Substitutions in a minibinder against ferritin

The target was ferritin from Bacteroidota.

Target sequence: MLTKKIEDLCNRQIEREGYSSNLYLAMASWAETKGMSGIAEWLYAQAEEERAHMLKFFRYVNERNGTAIVPEFKKPPVKYKGIPELFDEVLKHEKFISASINEVLEAAIADKDYATVNWIQWFVDEQVEEESSAQMIIDKIKLAGEHGIYFLDRDIMNFRGE

Starting binder sequence: NKEKILKKIRKKIAIILRKAKKTKNQARRNRLVTEAYNGLLQLMEAGIGTAKDYKKILRRIEKAMNEMAEPDEDQLEVTKKMLKAYD

Backbone model:
């Protein structure tokens, strides 16, 4: 059985992961307008992964005899400053999600909810990879120089599954 | 045969840029500019062409974008920076 505190944090995470999916979808749509279809494909794939993350929390809450709630989702931004700055926003967002996951972990430890401590480790590991992937893309844009956005667009899907 | 490949890619770029200038949809137009630029990158990566050849291609891409109502700001900036680098 989840405590009310853990149940509430998990339902908050359902909203935050669902918003992440919508955010990446909005970014993908914007990347299309820039003529960057490879970057858009990467973002579409990220949107699907974040939806899967939301569902993983949703199922867990119900599995632990809580009640998973489908929340209202805020509208993400429709425009972004540029392709390099887009990935700064991705990294910033992933760090926000990592902090959210750590809050769930801290609460689970405090409540001695060891099932949740064990279960949440999947997300702890996932967030390490999400932050690393975003940072790697930022670094590749910098190293590619003036051609950076074109090299990234051509090659970015090759980085998936690494 | 490097000279044959250079001519083929330059012709492909010219065709793509003419199509981009006729294209109304912003996303499709900008994708065509991306395709043209990728042709330039293909030459550079293969070691085909000279700095003079690359500068001519970049001028052609810039000219095509300047004839568009709303060229993509990032694509235009990259092109201008590369032209400056070849001065």
């Amino acid at each position: 059985m989840l405590t009310k505190k853990i149940e509430d944090l998990c339902n908050r995470q359902i909203e935050r992961e669902g918003y992440s999916s919508n955010l990446y979808l909005a970014m993908a749509s914007w990347a299309e307008t820039k003529g960057m279809s490879g970057i858009a494909e990467w973002l579409y794939a990220q949107a699907e992964e974040e939806r899967a993350h939301m569902l993983k929390f949703f199922r867990y809450v119900n599995e632990r005899n809580g009640t998973a709630i489908v929340p209202e989702f805020k509208k993400p931004p429709v425009k972004y400053k540029g392709i390099p700055e887009l990935f700064d926003e991705v990294l910033k967002h992933e760090k926000f999600i990592s902090a959210s996951i750590n809050e769930v972990l801290e609460a689970a430890i405090a409540d001695k909810d060891y099932a949740t401590v064990n279960w949440i480790q999947w997300f702890v590991d996932e967030q390490v990879e999400e932050e690393s992937s975003a940072q790697m893309i930022i670094d590749k844009i910098k190293l590619a120089g003036e051609h950076g956005i074109y090299f990234l667009d051509r090659d970015i899907m090759n980085f998936r599954g690494e | 045969n490097k000279e044959k490949i250079l001519k083929k890619i330059r012709k492909k770029i010219a065709i793509i840029l003419r199509k981009a200038k006729k294209t109304k949809n912003q996303a499709r137009r900008n994708r065509l500019v991306t395709e043209a630029y990728n042709g330039l990158l293909q030459l550079m990566e293969a070691g085909i062409g000279t700095a003079k050849d690359y500068k001519k291609i970049l001028r052609r891409i810039e000219k095509a974008m300047n004839e568009m109502a709303e060229p993509d700001e990032d694509q235009l900036e990259v092109t201008k920076k590369m032209l400056k680098a070849y001065d």

Each effect reported here came from a model's assessment of the interface, so structures and outcomes alike were computed, not measured.

1. The first design carried E45→R in helix 2 of the binder, where the glutamate had formed a salt bridge with the target's R154. Given this substitution, the design was expected to bind far more weakly than the starting binder, which remained the template for further changes. It could not be placed reliably on the target. Reversing the charge probably turned an attraction into a repulsion between two arginines.

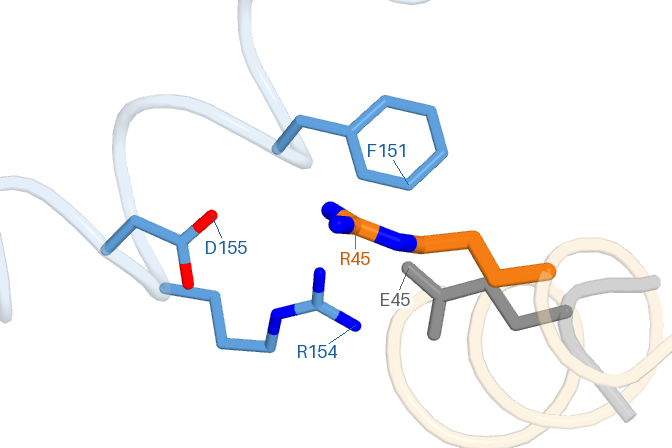
E45→R, with the old side chain in gray, the new one in orange and target residues F151, R154 and D155 in blue. Throughout, dashed lines are the polar contacts of just the one model drawn; the text goes by what most predictions agree on, which may be fewer bonds.

2. In helix 4, K81→H replaced a lysine that had rested against the target's E146. For this binder, the substitution was predicted to hinder binding. The histidine still touched E146, but being shorter and mostly uncharged, it was probably a poorer partner for an acidic residue.

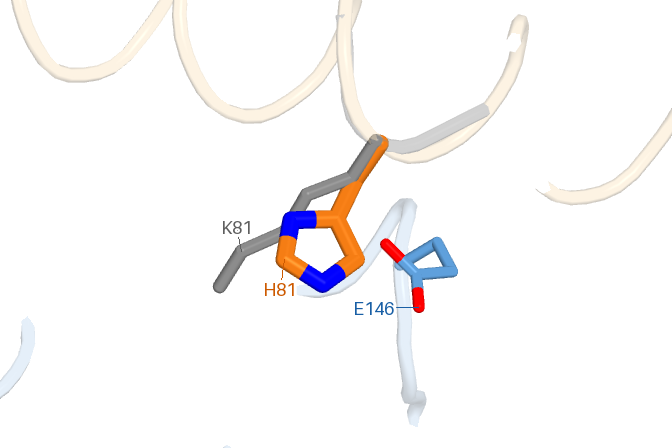
K81→H beside the target's E146.

3. Next came L41→H, at a helix 2 leucine that had packed against the target's H147 and F151. It badly hurt predicted binding, and no dependable binding position emerged. The two target rings likely favored a nonpolar neighbor, since burying a polar histidine is costly unless it finds hydrogen-bond partners.

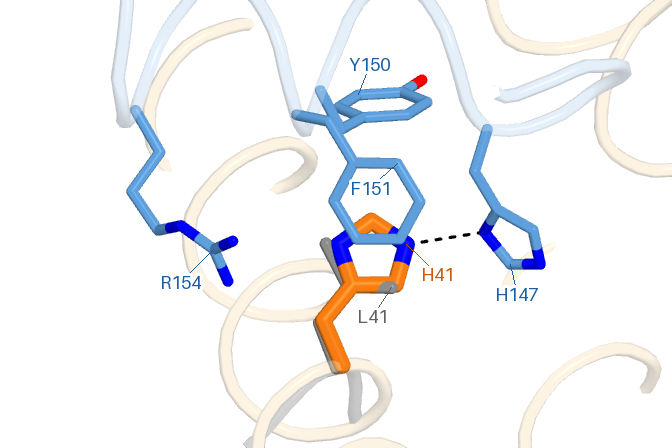
L41→H among target residues H147, Y150, F151 and R154.

4. M44→F put an aromatic ring in helix 2, where methionine had leaned on the target's H147. With this change, the design was expected to fall short of the template in binding. The phenylalanine made no consistent contact with the target, suggesting that flexible methionine could reach a surface that a rigid ring could not.

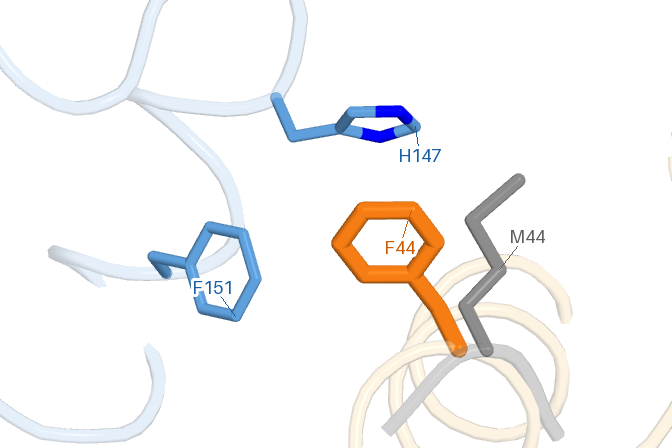
M44→F near the target's H147 and F151.

5. N30→R replaced a helix 2 asparagine that had hydrogen-bonded to the backbone of the target's T33 and touched K34. In the model, this substitution greatly hindered binding, and the binder's placement became uncertain. A short amide seemed suited to this close approach to the backbone, whereas arginine was probably too long and brought a positive charge near K34.

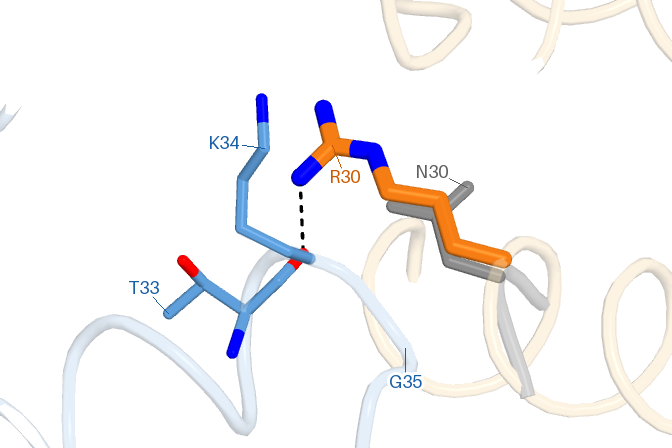
N30→R with target residues T33, K34 and G35.

6. D72→V changed a binder loop, where the aspartate had lain against the target's K34 and formed a salt bridge with it. It hurt computed binding, and the complex had no well-defined arrangement. Valine cannot pair with a lysine's charge, so the missing salt bridge was a plausible cause.

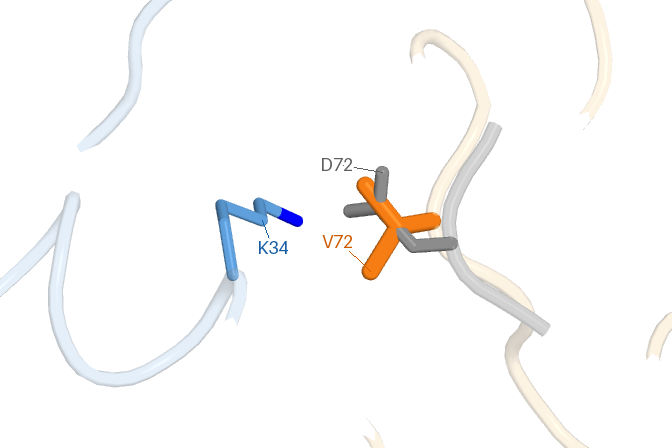
D72→V beside the target's K34.

7. R31→Y removed a helix 2 arginine that had made a salt bridge with the target's E32 and covered G35. Given tyrosine here, the design was expected to fall far short of the template in binding. No trustworthy bound structure resulted. A stiff, neutral ring presumably could not supply the arginine's charge or flexible reach.

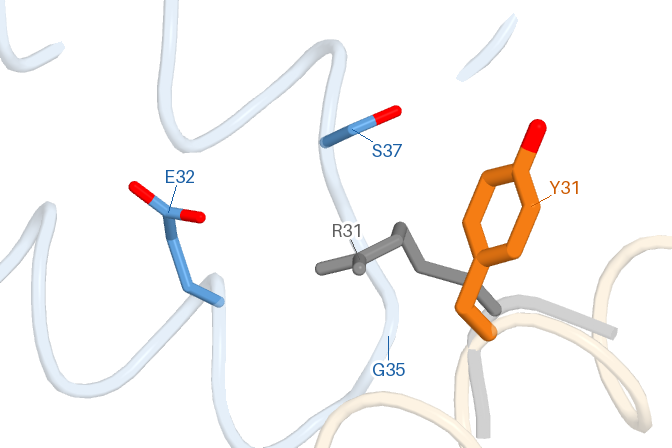
R31→Y with target residues E32, G35 and S37.

8. Q75→W enlarged a helix 4 residue that had sat against the target's Y150. For this binder, tryptophan was predicted to hinder binding severely. The model found no convincing way to seat the design, perhaps because the bulky ring did not fit where a slender, polar glutamine had.

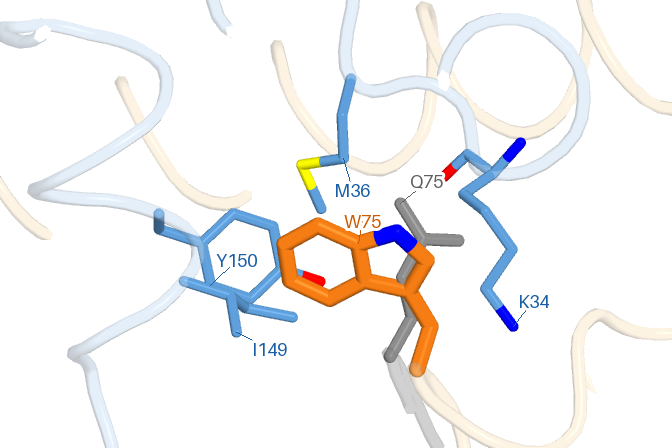
Q75→W, with the variant laid onto the template's pose, near target residues K34, M36, I149 and Y150.

9. Q75→E changed the same glutamine next to the target's Y150, this time keeping its shape and adding a negative charge. It hurt predicted binding greatly and again left the placement unresolved. Size alone therefore could not explain both results. The position seemed to need a neutral amide, which can donate hydrogen bonds and is easier to bury than a carboxylate.

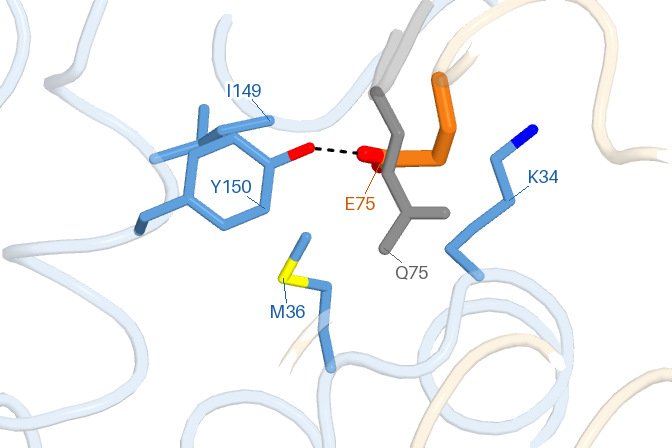
Q75→E among target residues K34, M36, I149 and Y150.

10. Y37→H put a smaller ring in helix 2, where tyrosine had hydrogen-bonded to the target's H147 and packed against both H147 and Y150. Given this substitution, the design was expected to surpass the template in binding, and it became the new template. H37 lay against Y150 and hydrogen-bonded to it. Elsewhere, the binder's D74 gained packing against the target's K34, while its Q75 bonded to the K34 backbone and touched M36. The smaller ring may have let helix 4 settle closer to the target.

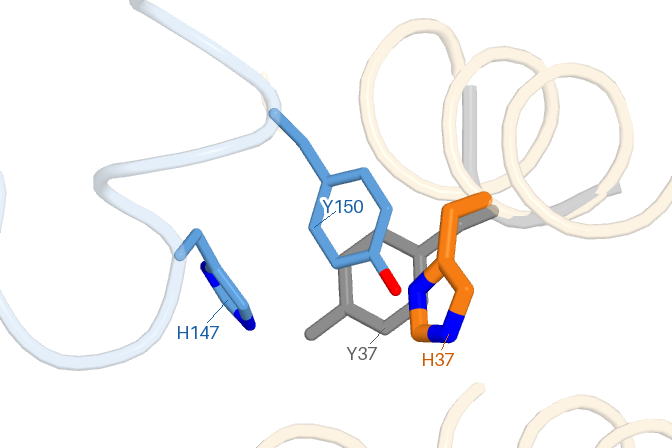
Y37→H beside the target's H147 and Y150.

11. N38→H altered a helix 2 asparagine that had only grazed the target's Y150. For this binder, the substitution was predicted to help binding, and it joined H37 in the template. H38 hydrogen-bonded to the target's D153 and the backbone of Y150, and packed against Y150 and R154. The binder's A27 also reached the target's T33, and its L41 reached R154. Histidine apparently filled an underused space with a ring that offered both a flat surface and polar nitrogens.

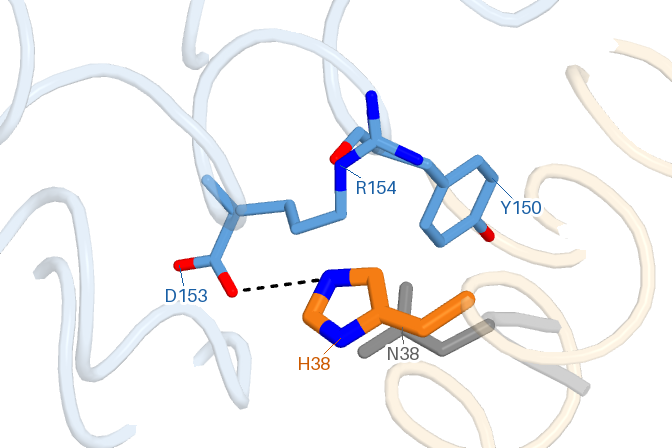
N38→H with target residues Y150, D153 and R154.

12. R31→L revisited the helix 2 arginine. In the current template it lay against the target's G35 and S37, hydrogen-bonded to S37 and the G35 backbone, and formed a salt bridge with D153. The substitution hurt modelled binding. Leucine kept only the packing against G35, and the binder's K81 lost touch with the target's E146. As with tyrosine, the likely problem was the loss of a long, charged side chain able to serve several polar partners.

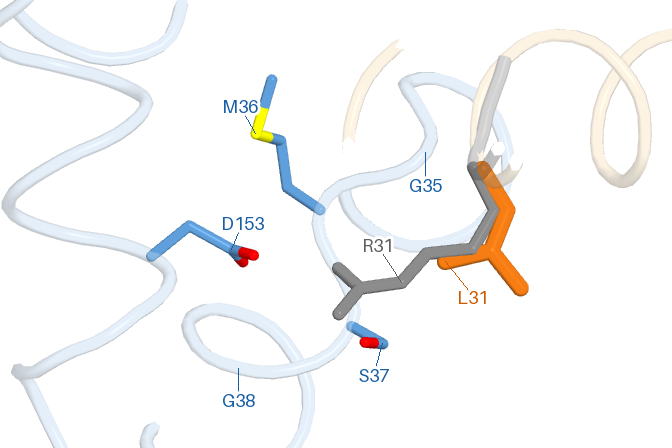
R31→L among target residues G35, M36, S37, G38 and D153.

13. D74→Y replaced a helix 4 aspartate that had packed against the target's K34 and paired with its charge. With tyrosine here, the design was expected to bind better than the template, and it took over that role, carrying H37 and H38 along. Y74 nestled against the target's G82, I83 and I149 and hydrogen-bonded to the I83 backbone. Nearby contacts shifted: the binder's Q26 replaced A27 against the target's T33, L41 traded R154 for Y150, and V78 traded Y150 for I149. Reaching a largely nonpolar patch probably outweighed the lost salt bridge, especially as the binder's D72 still paired with K34.

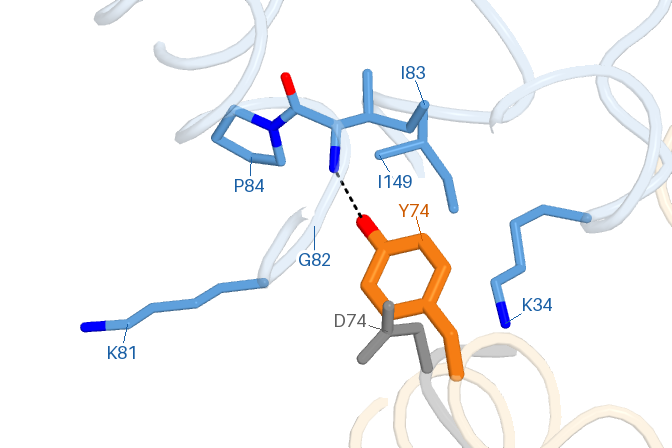
D74→Y with target residues K34, G82, I83, P84 and I149.

14. T34→W introduced a large ring into helix 2, where threonine had hydrogen-bonded to the backbone of the target's G35 and touched Y150. For this binder, the change was computed to hinder binding greatly, and no reliable complex was predicted. Tryptophan lacked the hydroxyl and was probably too large to sit so near the target's backbone.

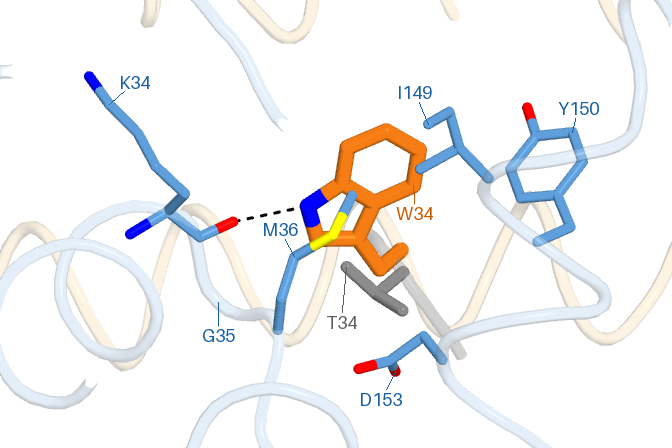
T34→W among target residues K34, G35, M36, I149, Y150 and D153.

15. T34→I gave the same position, between the target's G35 and Y150, a nonpolar side chain branched like threonine. It too hurt predicted binding badly. Isoleucine packed against G35, M36 and Y150 but made no hydrogen bond. The binder's H38 and Y74 also lost their bonds to the target's backbone, and its Q26 left T33. Taken with the tryptophan result, this suggested that threonine's small size and hydroxyl mattered more than added nonpolar contact.

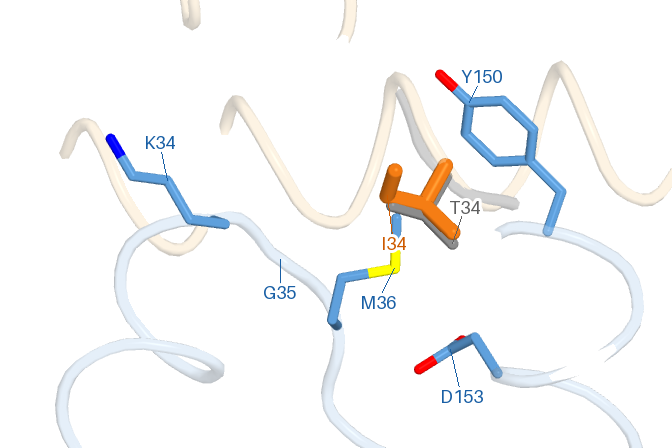
T34→I with target residues K34, G35, M36, Y150 and D153.

16. N30→R was tried again, now on the template containing H37, H38 and Y74, where the asparagine still hydrogen-bonded to the backbone of the target's T33. Given this substitution, the design was expected to bind far more weakly than the template. The binder adopted a different pose, in which R30 had no lasting contact with the target. As before, arginine seemed unable to stand in for a short backbone-binding amide.

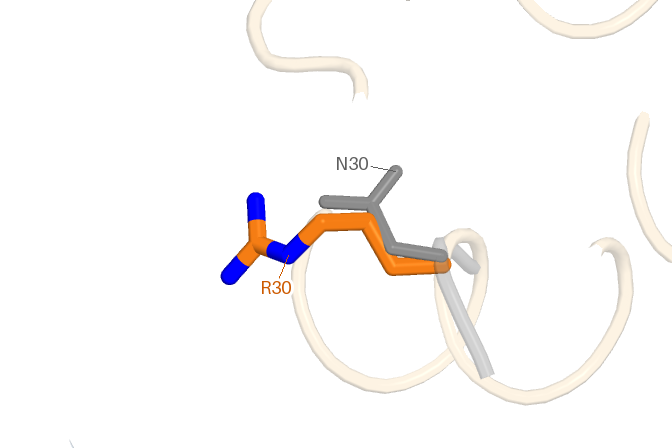
N30→R, with the old binder laid onto the new pose and no target residue close enough to be drawn.

The best design overall was design 13, which combined Y37→H + N38→H + D74→Y. It was predicted to bind far better than the starting binder, and its interface was modelled with confidence.

Final binder sequence: NKEKILKKIRKKIAIILRKAKKTKNQARRNRLVTEAHHGLLQLMEAGIGTAKDYKKILRRIEKAMNEMAEPDEYQLEVTKKMLKAYD

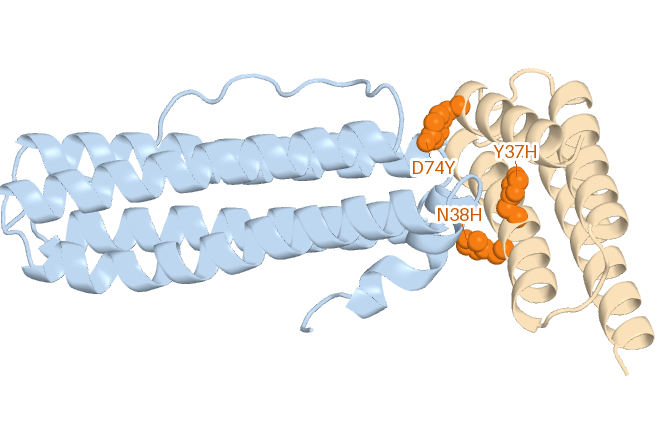
The whole final complex, with the target in pale blue, the binder in pale orange and the side chains that differ from the start as orange spheres.

Against this ferritin, the predictions favored a binder whose helices 2 and 4 surrounded the target's Y150 and hydrogen-bonded to its backbone from T33 to G35. Those backbone bonds called for compact, neutral polar residues at the binder's N30, T34 and Q75, alongside the long, positive R31. Histidines at binder positions 37 and 38 suited the surface around Y150, and tyrosine at 74 extended the interface to the target's I83 and I149. The binder's nonpolar L41 and M44 were preferred over the rings tried beside the target's H147. Complementary charges were favored too, with the binder's E45, D72 and K81 facing the target's R154, K34 and E146, respectively.

The predictions disfavored reversing or removing those charges, replacing R31 with a neutral side chain, making position 41 polar, or enlarging the residues at 30, 34 and 75. Even similar shapes fared poorly when they changed the hydrogen-bonding chemistry, as isoleucine did at 34 and glutamate at 75. Each substitution that improved predicted binding supplied a ring that both packed against the target and hydrogen-bonded to it.